Changes to a helical minibinder against a Porphyromonadaceae sorting domain protein

A surface crowded with carboxylates is awkward to bind, because each one gives up its water reluctantly and repels any acidic group that approaches. The site studied here, on the secretion system C-terminal sorting domain-containing protein from a Porphyromonadaceae bacterium, combined glutamate-rich strands with a loop of mixed charged and nonpolar residues. All structures and binding outcomes were computed, and none was measured.

The target sequence, possibly one domain of the protein: MCVAFLFSAFSVEKSEEIKFDYQDKIALSREGGTTRSGSPITVEAENTREELTLHIQNYTGAATVEISGGRTFRRVNFDVQGEAVEVINIATLRAGTYTLRVILDSETYVGILTQRQYGR

The starting minibinder, of 80 residues: SQEARKFRYLLRLFLRRAEAAGFDAEELKRKLNRVVEVMDRQGIEAGVEEGLREMADDPRLAELWREFMEEQRRRAAAAQ

Predicted structure:
Amino acid sequence: MCVAFLFSAFSVEKSEEIKFDYQDKIALSREGGTTRSGSPITVEAENTREELTLHIQNYTGAATVEISGGRTFRRVNFDVQGEAVEVINIATLRAGTYTLRVILDSETYVGILTQRQYGR
Amino acid sequence: SQEARKFRYLLRLFLRRAEAAGFDAEELKRKLNRVVEVMDRQGIEAGVEEGLREMADDPRLAELWREFMEEQRRRAAAAQ
Repeated sequence: MCVAFLFSAFSVEKSEEIKFDYQDKIALSREGGTTRSGSPITVEAENTREELTLHIQNYTGAATVEISGGRTFRRVNFDVQGEAVEVINIATLRAGTYTLRVILDSETYVGILTQRQYGR
Repeated sequence: SQEARKFRYLLRLFLRRAEAAGFDAEELKRKLNRVVEVMDRQGIEAGVEEGLREMADDPRLAELWREFMEEQRRRAAAAQ
């Protein structure tokens, strides 16, 4: 009784709590104009201080995400099979503004990523 | 998994929408953590059903959940 009960008492902790920090929606524009192309692809982006989240829909192929500004350049590659949500750790980015590029096969989406400063 | 990552992202979108509509964010975060626990154990469909159950105590929140999930289904269908 006691031994089995003690091991049961070390049962799993609650699932990790969803973290809800301030979210910055990133407006993305298709590079090269706004002409209606009939493309169904949608790319959405948002960030916290810790993470950049991308949601790509209606696309199958390689995707490349680049973050650049000042001395910073980061590149992340991944594959998309119809739809993907990709999360990129950005906690090490210094406070400031960066160019975000989401590069797909024939289209590139560009926006501004703002990294917030820690409170004092 | 990709599906679980998407579901967590959708829950974050829902929380922002509900907070903007005036719901108590702290209570809602607790409900959404329970939804995630169910999803982790039993899959995304069970998580969606748990969402309905968790939101049922406030008819306005339940309607917001239903509308949000229907909107996401429409977006997914359009993506075919």

The starting design had no reliable placement on the target and served as the first running best. Each candidate was made from the running best and compared with it.

Candidate 1 carried Gln2→Glu, Arg5→Glu and Leu15→Gln in helix 1 and Arg75→His in helix 4, which, per the model, probably lowered affinity. Neither design could be placed reliably, so contacts offered no explanation. The added negative charge may have suited an acidic target poorly.

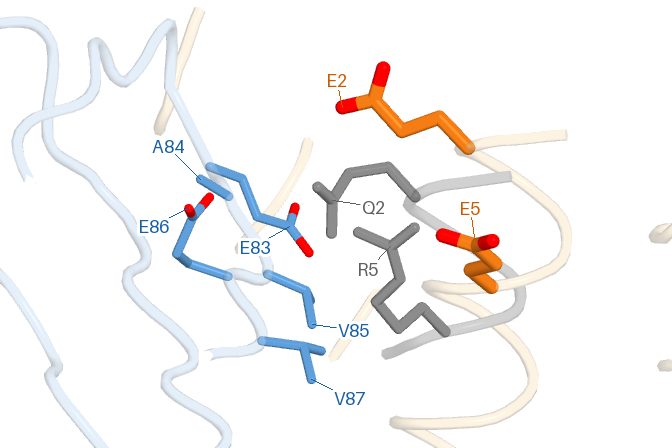
Arg5→Glu and Gln2→Glu near target residues Glu83 to Val87, with old side chains gray, new ones orange and target residues blue. The close-ups each come from a single predicted structure, whose polar contacts are dashed; the text follows the consensus of the predictions, so the two can differ.

When Tyr9→Leu in helix 1, Lys29→Leu and Glu37→Lys in helix 2, and Arg75→Leu went into candidate 2, predicted affinity fell. Again there was no dependable interface to interpret, and the starting design stayed the running best.

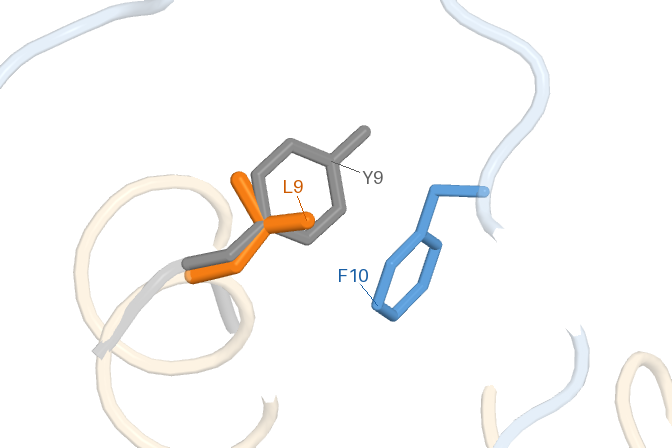
Tyr9→Leu, overlaid near target Phe10.

In candidate 3, modelled affinity following Asn33→Glu in helix 2 turned out much higher. The binder now took a definite position, with Glu33 against target Phe20 in the loop and helix 1 along the acidic strands. Glutamate's extra methylene may have helped it lie on the ring, although that contact alone hardly explained so large a gain. This candidate became the running best.

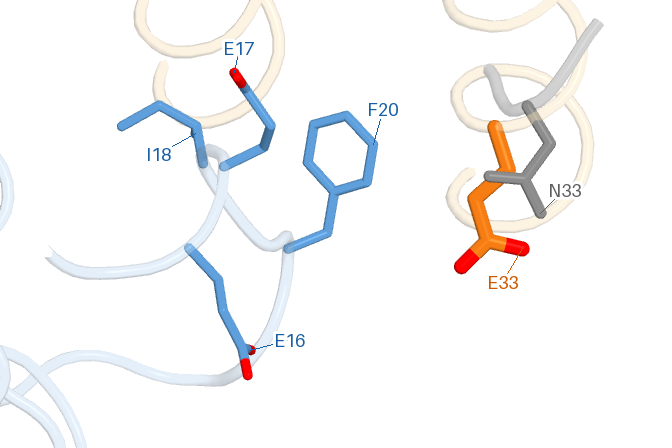
Asn33→Glu with target Glu16, Glu17, Ile18 and Phe20.

Candidate 4 combined Gln2→Asp, Lys6→Arg, Arg8→Glu and Leu15→Phe in helix 1, and the model indicated a probable steep loss of affinity. Gln2 had hydrogen-bonded to target Glu86 and the Val85 backbone, and Lys6 had formed a salt bridge with target Glu83. Arg8 and Leu15 had rested on target Ile18 and Phe20, respectively. The candidate had no reliable placement, perhaps because it brought new carboxylates to an acidic surface.

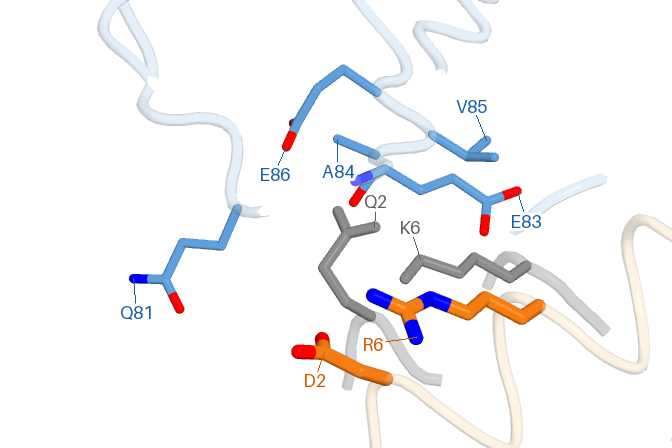
Lys6→Arg and Gln2→Asp, overlaid near target Glu83, Val85 and Glu86.

With Leu28→Val and Glu37→Arg put into helix 2 for candidate 5, predicted affinity held about level. Neither position touched the target consistently before or after, which fit the result. A salt bridge appeared between binder Arg12 and target Glu51 without evident benefit, and the changes were not kept.

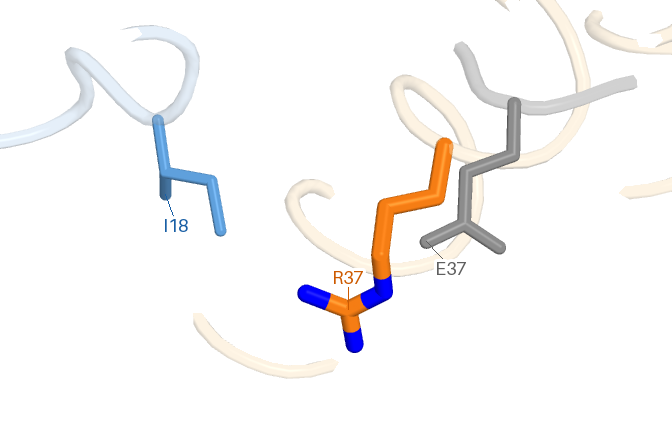
Glu37→Arg with target Ile18.

For candidate 6, computed affinity after Arg8→Tyr, Arg16→His, Glu33→Gly and Ala79→Glu came out far lower. Arg16 in helix 1 had paired with target Glu46, Arg8 had lain on target Ile18, and Ala79 in helix 4 had grazed target Asn58. The binding position now became uncertain. Mostly neutral histidine would replace a salt bridge poorly, and glycine left no side chain for target Phe20, but no single cause was isolated.

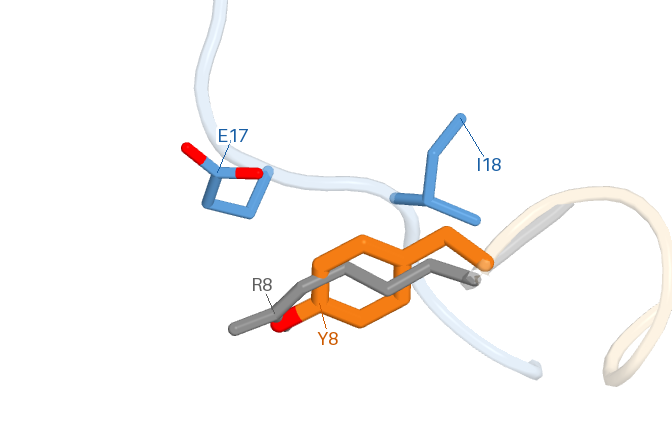
Arg8→Tyr, overlaid near target Glu17 and Ile18.

Candidate 7 carried Arg5→Lys, Arg8→Ala and Leu10→His in helix 1 and Gln72→Arg in helix 4, which, per the model, probably boosted affinity. The binder shifted. Lys5 kept arginine's contact with target Val85 and its salt bridge to Glu86, gave up target Ile18 and a hydrogen bond to the Val85 backbone, and added a bridge to target Glu16. Ala8 still reached target Ile18, His10 newly brushed target Glu83, and position 72 stayed clear. The new bridge was a plausible contributor, though the credit belonged to the set. All four changes joined Glu33 in the running best.

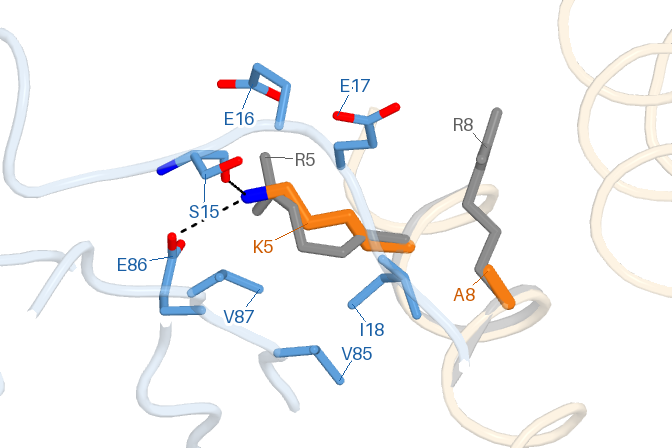
Arg5→Lys and Arg8→Ala with target Glu16, Ile18, Val85 and Glu86.

When Lys6→Glu went into candidate 8, predicted affinity fell sharply. Lys6 had lain against target Glu83, and with glutamate there the binder had no trustworthy placement. Repulsion between carboxylates was the likely reason, and because the change stood alone, the loss could be assigned to position 6.

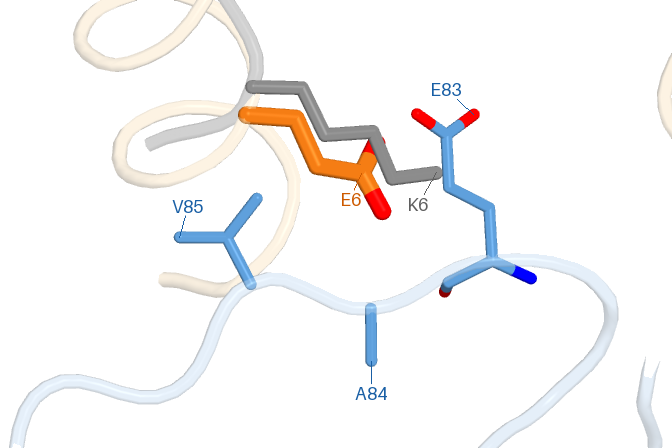
Lys6→Glu with target Glu83, Ala84 and Val85.

In candidate 9, modelled affinity following Gln2→His, Lys5→Asn, Tyr9→Thr and Glu33→Tyr turned out much lower. Tyr9 had hydrogen-bonded to target Glu44 while covering target Thr53, His55 and Val85. Threonine probably could not span that patch, and asparagine could not keep the salt bridges of Lys5. The contacts of Gln2 and Glu33 were also at stake, and no clear binding mode emerged.

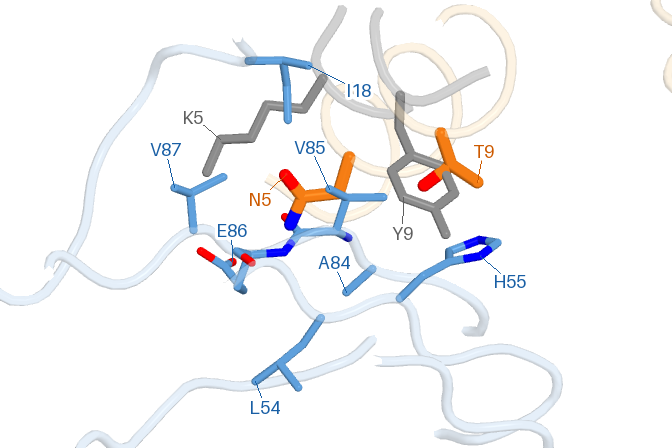
Tyr9→Thr and Lys5→Asn, overlaid near target His55, Val85 and Glu86.

Candidate 10 paired Tyr9→Leu with Lys29→Phe, which by the model's estimate probably cut affinity severely. Its placement was unresolved. Leucine lacked the ring and hydroxyl that Tyr9 had used on the strands, while phenylalanine could not reproduce the salt bridge that Lys29 had made to target Asp21 from beside Phe20. Either loss could have mattered.

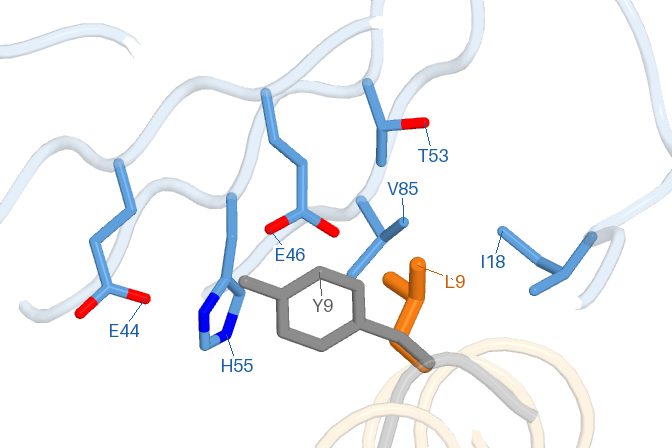
Tyr9→Leu, overlaid near target Glu44, Thr53, His55 and Val85.

Once His10→Tyr and Arg12→Lys entered helix 1 in candidate 11, predicted affinity dropped steeply. Arg12 had touched target Ile18, Phe20 and Gln23, hydrogen-bonded to target Thr53 and the Lys19 backbone, and paired with target Glu46. In the shifted complex, Lys12 kept only Phe20 and Glu46. Tyr10 gained a hydrogen bond to target Glu83 and contact with Val85, so suspicion fell on the lost guanidinium group, whose broad hydrogen-bonding edge lysine lacks.

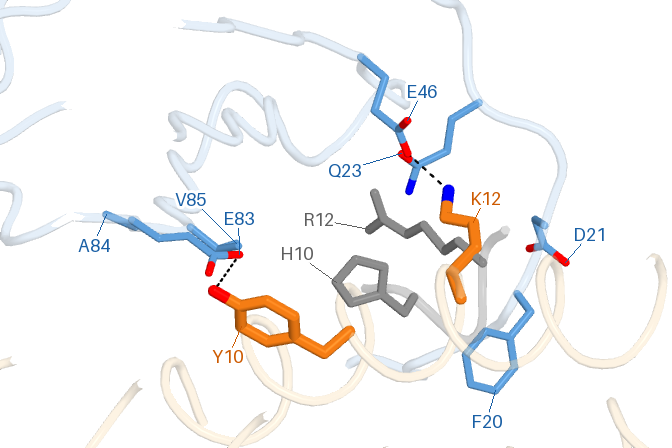
Arg12→Lys and His10→Tyr with target Phe20, Glu46, Glu83 and Val85.

For candidate 12, computed affinity after Lys5→Tyr, Ala8→Ile, Leu15→Phe and Val36→Leu proved far lower. No reliable complex remained. Tyrosine removed the charge that had paired with target Glu16 and Glu86. The other changes enlarged side chains facing the target loop, where Ala8 had met target Ile18, and Leu15 and helix 2's Val36 had bordered target Phe20, so crowding was also possible.

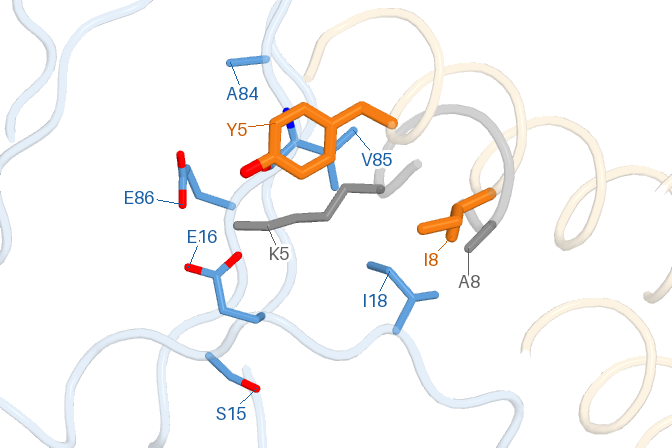
Lys5→Tyr and Ala8→Ile, overlaid near target Glu16, Ile18 and Glu86.

Candidate 13 carried Ala4→Ile, Lys5→Leu, Glu33→Asp and Leu64→Arg, which, per the model, probably lowered affinity. Ile4 in helix 1 made a new contact with target Ile18, Asp33 stayed on target Phe20, and position 64 in helix 4 remained uninvolved. As the binder shifted, Gln2 lost its hydrogen bonds and Lys6 gained a bridge to target Glu86. Leu5 lay against target Glu51 and Val87 with no charge to offer the carboxylate, a possible source of the loss.

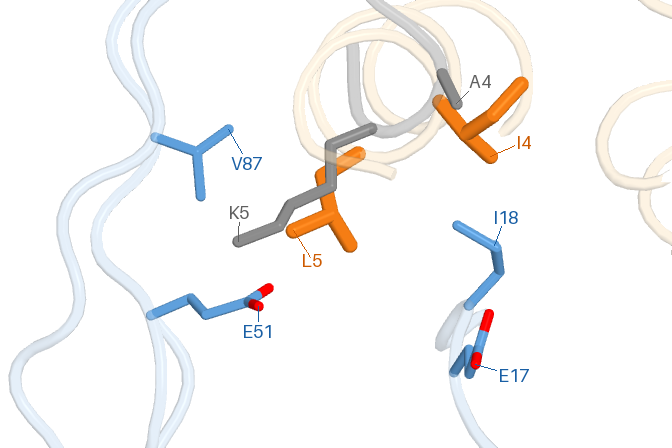
Lys5→Leu and Ala4→Ile, overlaid near target Ile18, Glu51 and Val87.

When Lys5→Arg, Leu15→Gln, Glu33→Phe and Val36→Leu went into candidate 14, predicted affinity fell a long way. The binder moved, Arg5 paired with target Glu51 in place of Glu16 and Glu86, and Gln2 lost its hydrogen bonds. Phe33 lay on target Ser15 and Phe20, but Leu36 only skimmed the ring that valine had pressed against, and position 15 stayed marginal. A poorer fit around that ring may have contributed.

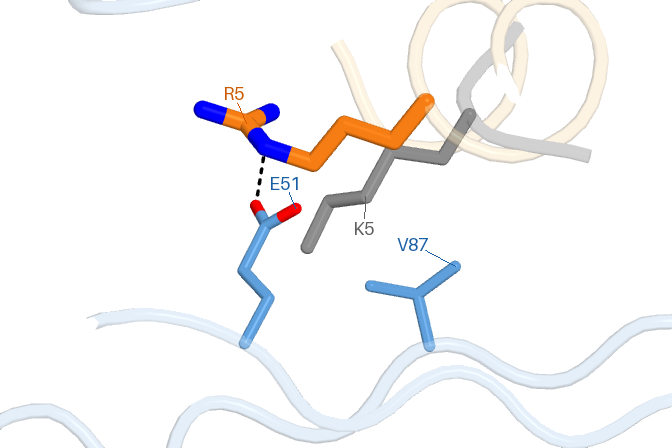
Lys5→Arg, overlaid near target Glu51 and Val87.

In candidate 15, modelled affinity following Lys5→Glu, Arg12→Leu, Leu15→Met and Leu32→Ile turned out much lower. The binder could not be placed with confidence. Reversing the charge at position 5 and removing the polar network of Arg12 seemed likelier causes than the milder changes at position 15 and at Leu32 in helix 2, both beside target Phe20.

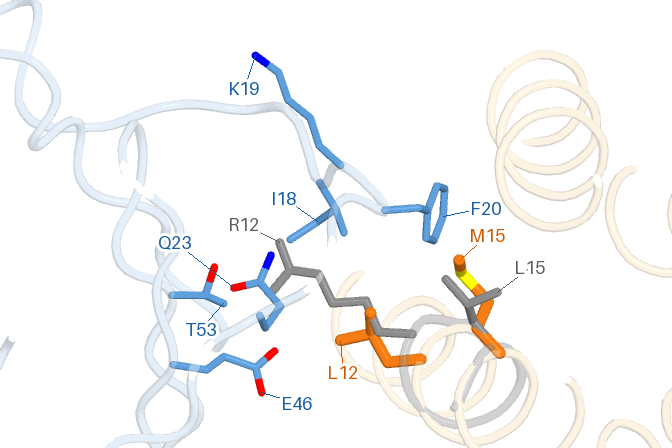
Arg12→Leu and Leu15→Met, overlaid near target Lys19, Phe20, Glu46 and Thr53.

Candidate 16 carried Glu19→Lys in helix 1, which, per the model, probably left affinity about the same. Neither side chain made lasting contact with the target, suggesting that positive charge did little without a partner nearby. Candidate 7 remained the running best.

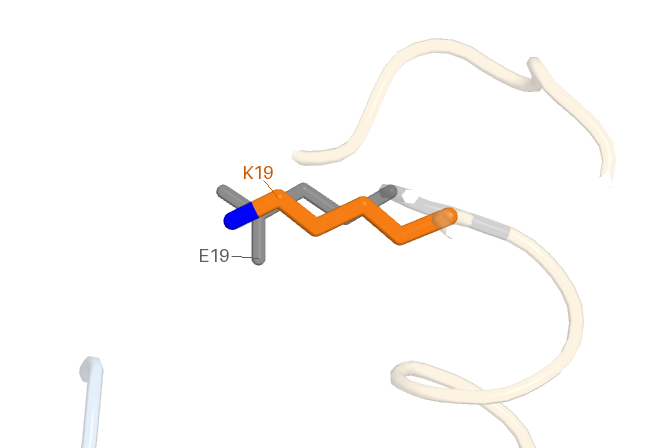
Glu19→Lys, with no target residue near enough to draw.

With Leu11→Phe in helix 1 and Leu32→Arg put into candidate 17, predicted affinity fell. Both positions still touched target Phe20, but the binder shifted, taking Lys29 and Glu33 off that ring and breaking the bridge from Lys29 to target Asp21. New contacts from Arg16 to target Tyr22 and from Arg72 to target Glu44 apparently did not compensate.

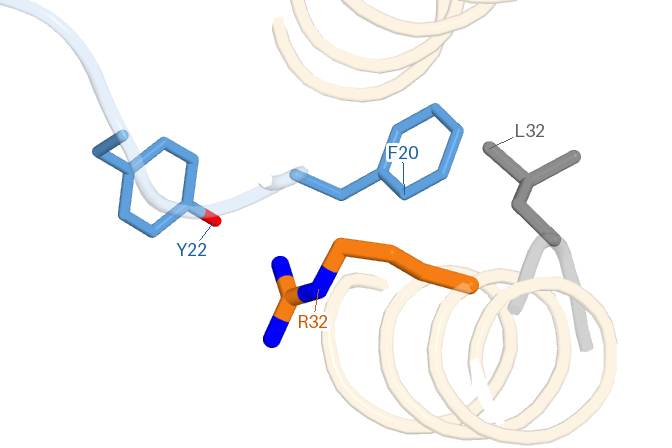
Leu32→Arg with target Phe20 and Tyr22.

For candidate 18, computed affinity after Lys5→Arg, Ala8→Tyr, Leu32→Phe and Val36→Ile came out far lower. Arg5 held target Val85 and Glu86, but position 8 left target Ile18, and positions 11, 32 and 36 left target Phe20. Arg12 also lost its hydrogen bond to the target Lys19 backbone. The bulkier side chains had probably pushed the binder off the loop.

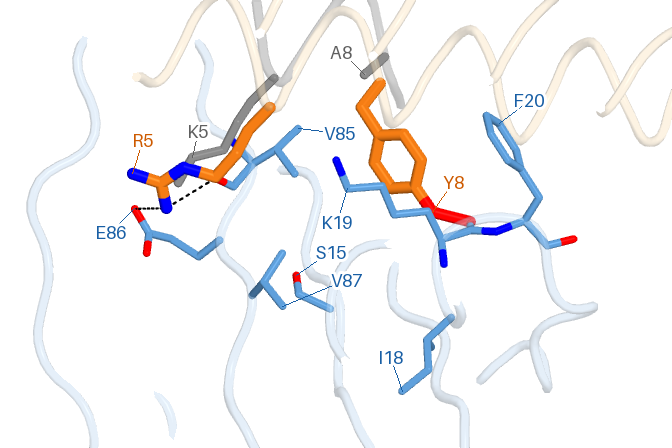
Lys5→Arg and Ala8→Tyr with target Ile18, Phe20, Val85 and Glu86.

Candidate 19 paired Ala4→Ile with Leu28→Val, which, per the model, probably raised affinity. Ile4 reached target Ile18, where alanine had made no lasting contact, while position 28 stayed off the interface. Gln2 traded its earlier hydrogen bonds for one to the target Val87 backbone, and Lys5 paired with target Glu51. Added nonpolar contact was a reasonable explanation, but neither change was tried alone, and each had appeared in a set that brought no gain. Both were carried forward.

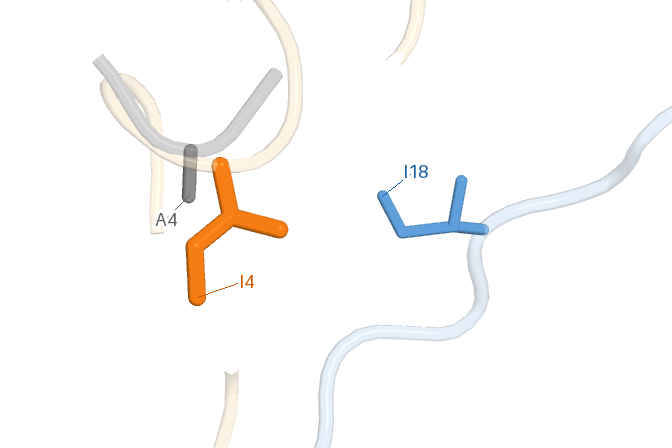
Ala4→Ile, overlaid near target Ile18.

Candidate 19 was the overall best, with a confidently modelled interface and far higher predicted affinity than the start. It carried Ala4→Ile, Arg5→Lys, Arg8→Ala, Leu10→His, Leu28→Val, Asn33→Glu and Gln72→Arg.

Its sequence: SQEIKKFAYHLRLFLRRAEAAGFDAEEVKRKLERVVEVMDRQGIEAGVEEGLREMADDPRLAELWREFMEERRRRAAAAQ

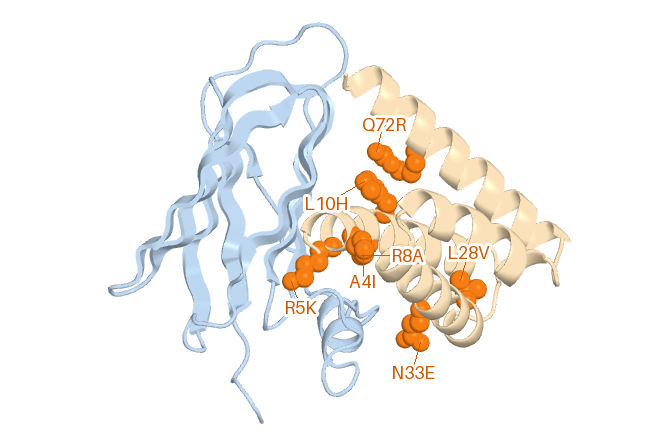
The whole final complex, with the target pale blue, the binder pale orange and side chains that differ from the start as orange spheres.

Along the target's strands, the predictions favored positive side chains placed directly opposite glutamates. In the final design, binder Lys5 paired with target Glu51, Lys6 with Glu86, Arg12 and Arg16 with Glu46, and Arg72 with Glu83. They also favored tyrosine at binder position 9, covering target Thr53, His55 and Val85 while hydrogen-bonding to Glu44, and a glutamine at position 2 able to reach the target backbone. At the loop, they favored binder Ile4 against target Ile18, and a close fit around target Phe20 from binder Leu11, Leu32 and Val36 together with Lys29 and Glu33.

The predictions disfavored acidic residues at binder positions 5 and 6, replacement of Tyr9 or Arg12, and extra bulk around target Phe20. Among these preferences, only the gain from Glu33 and the loss from Glu6 rested on single changes, and the rest were inferred from contacts and from changes made together.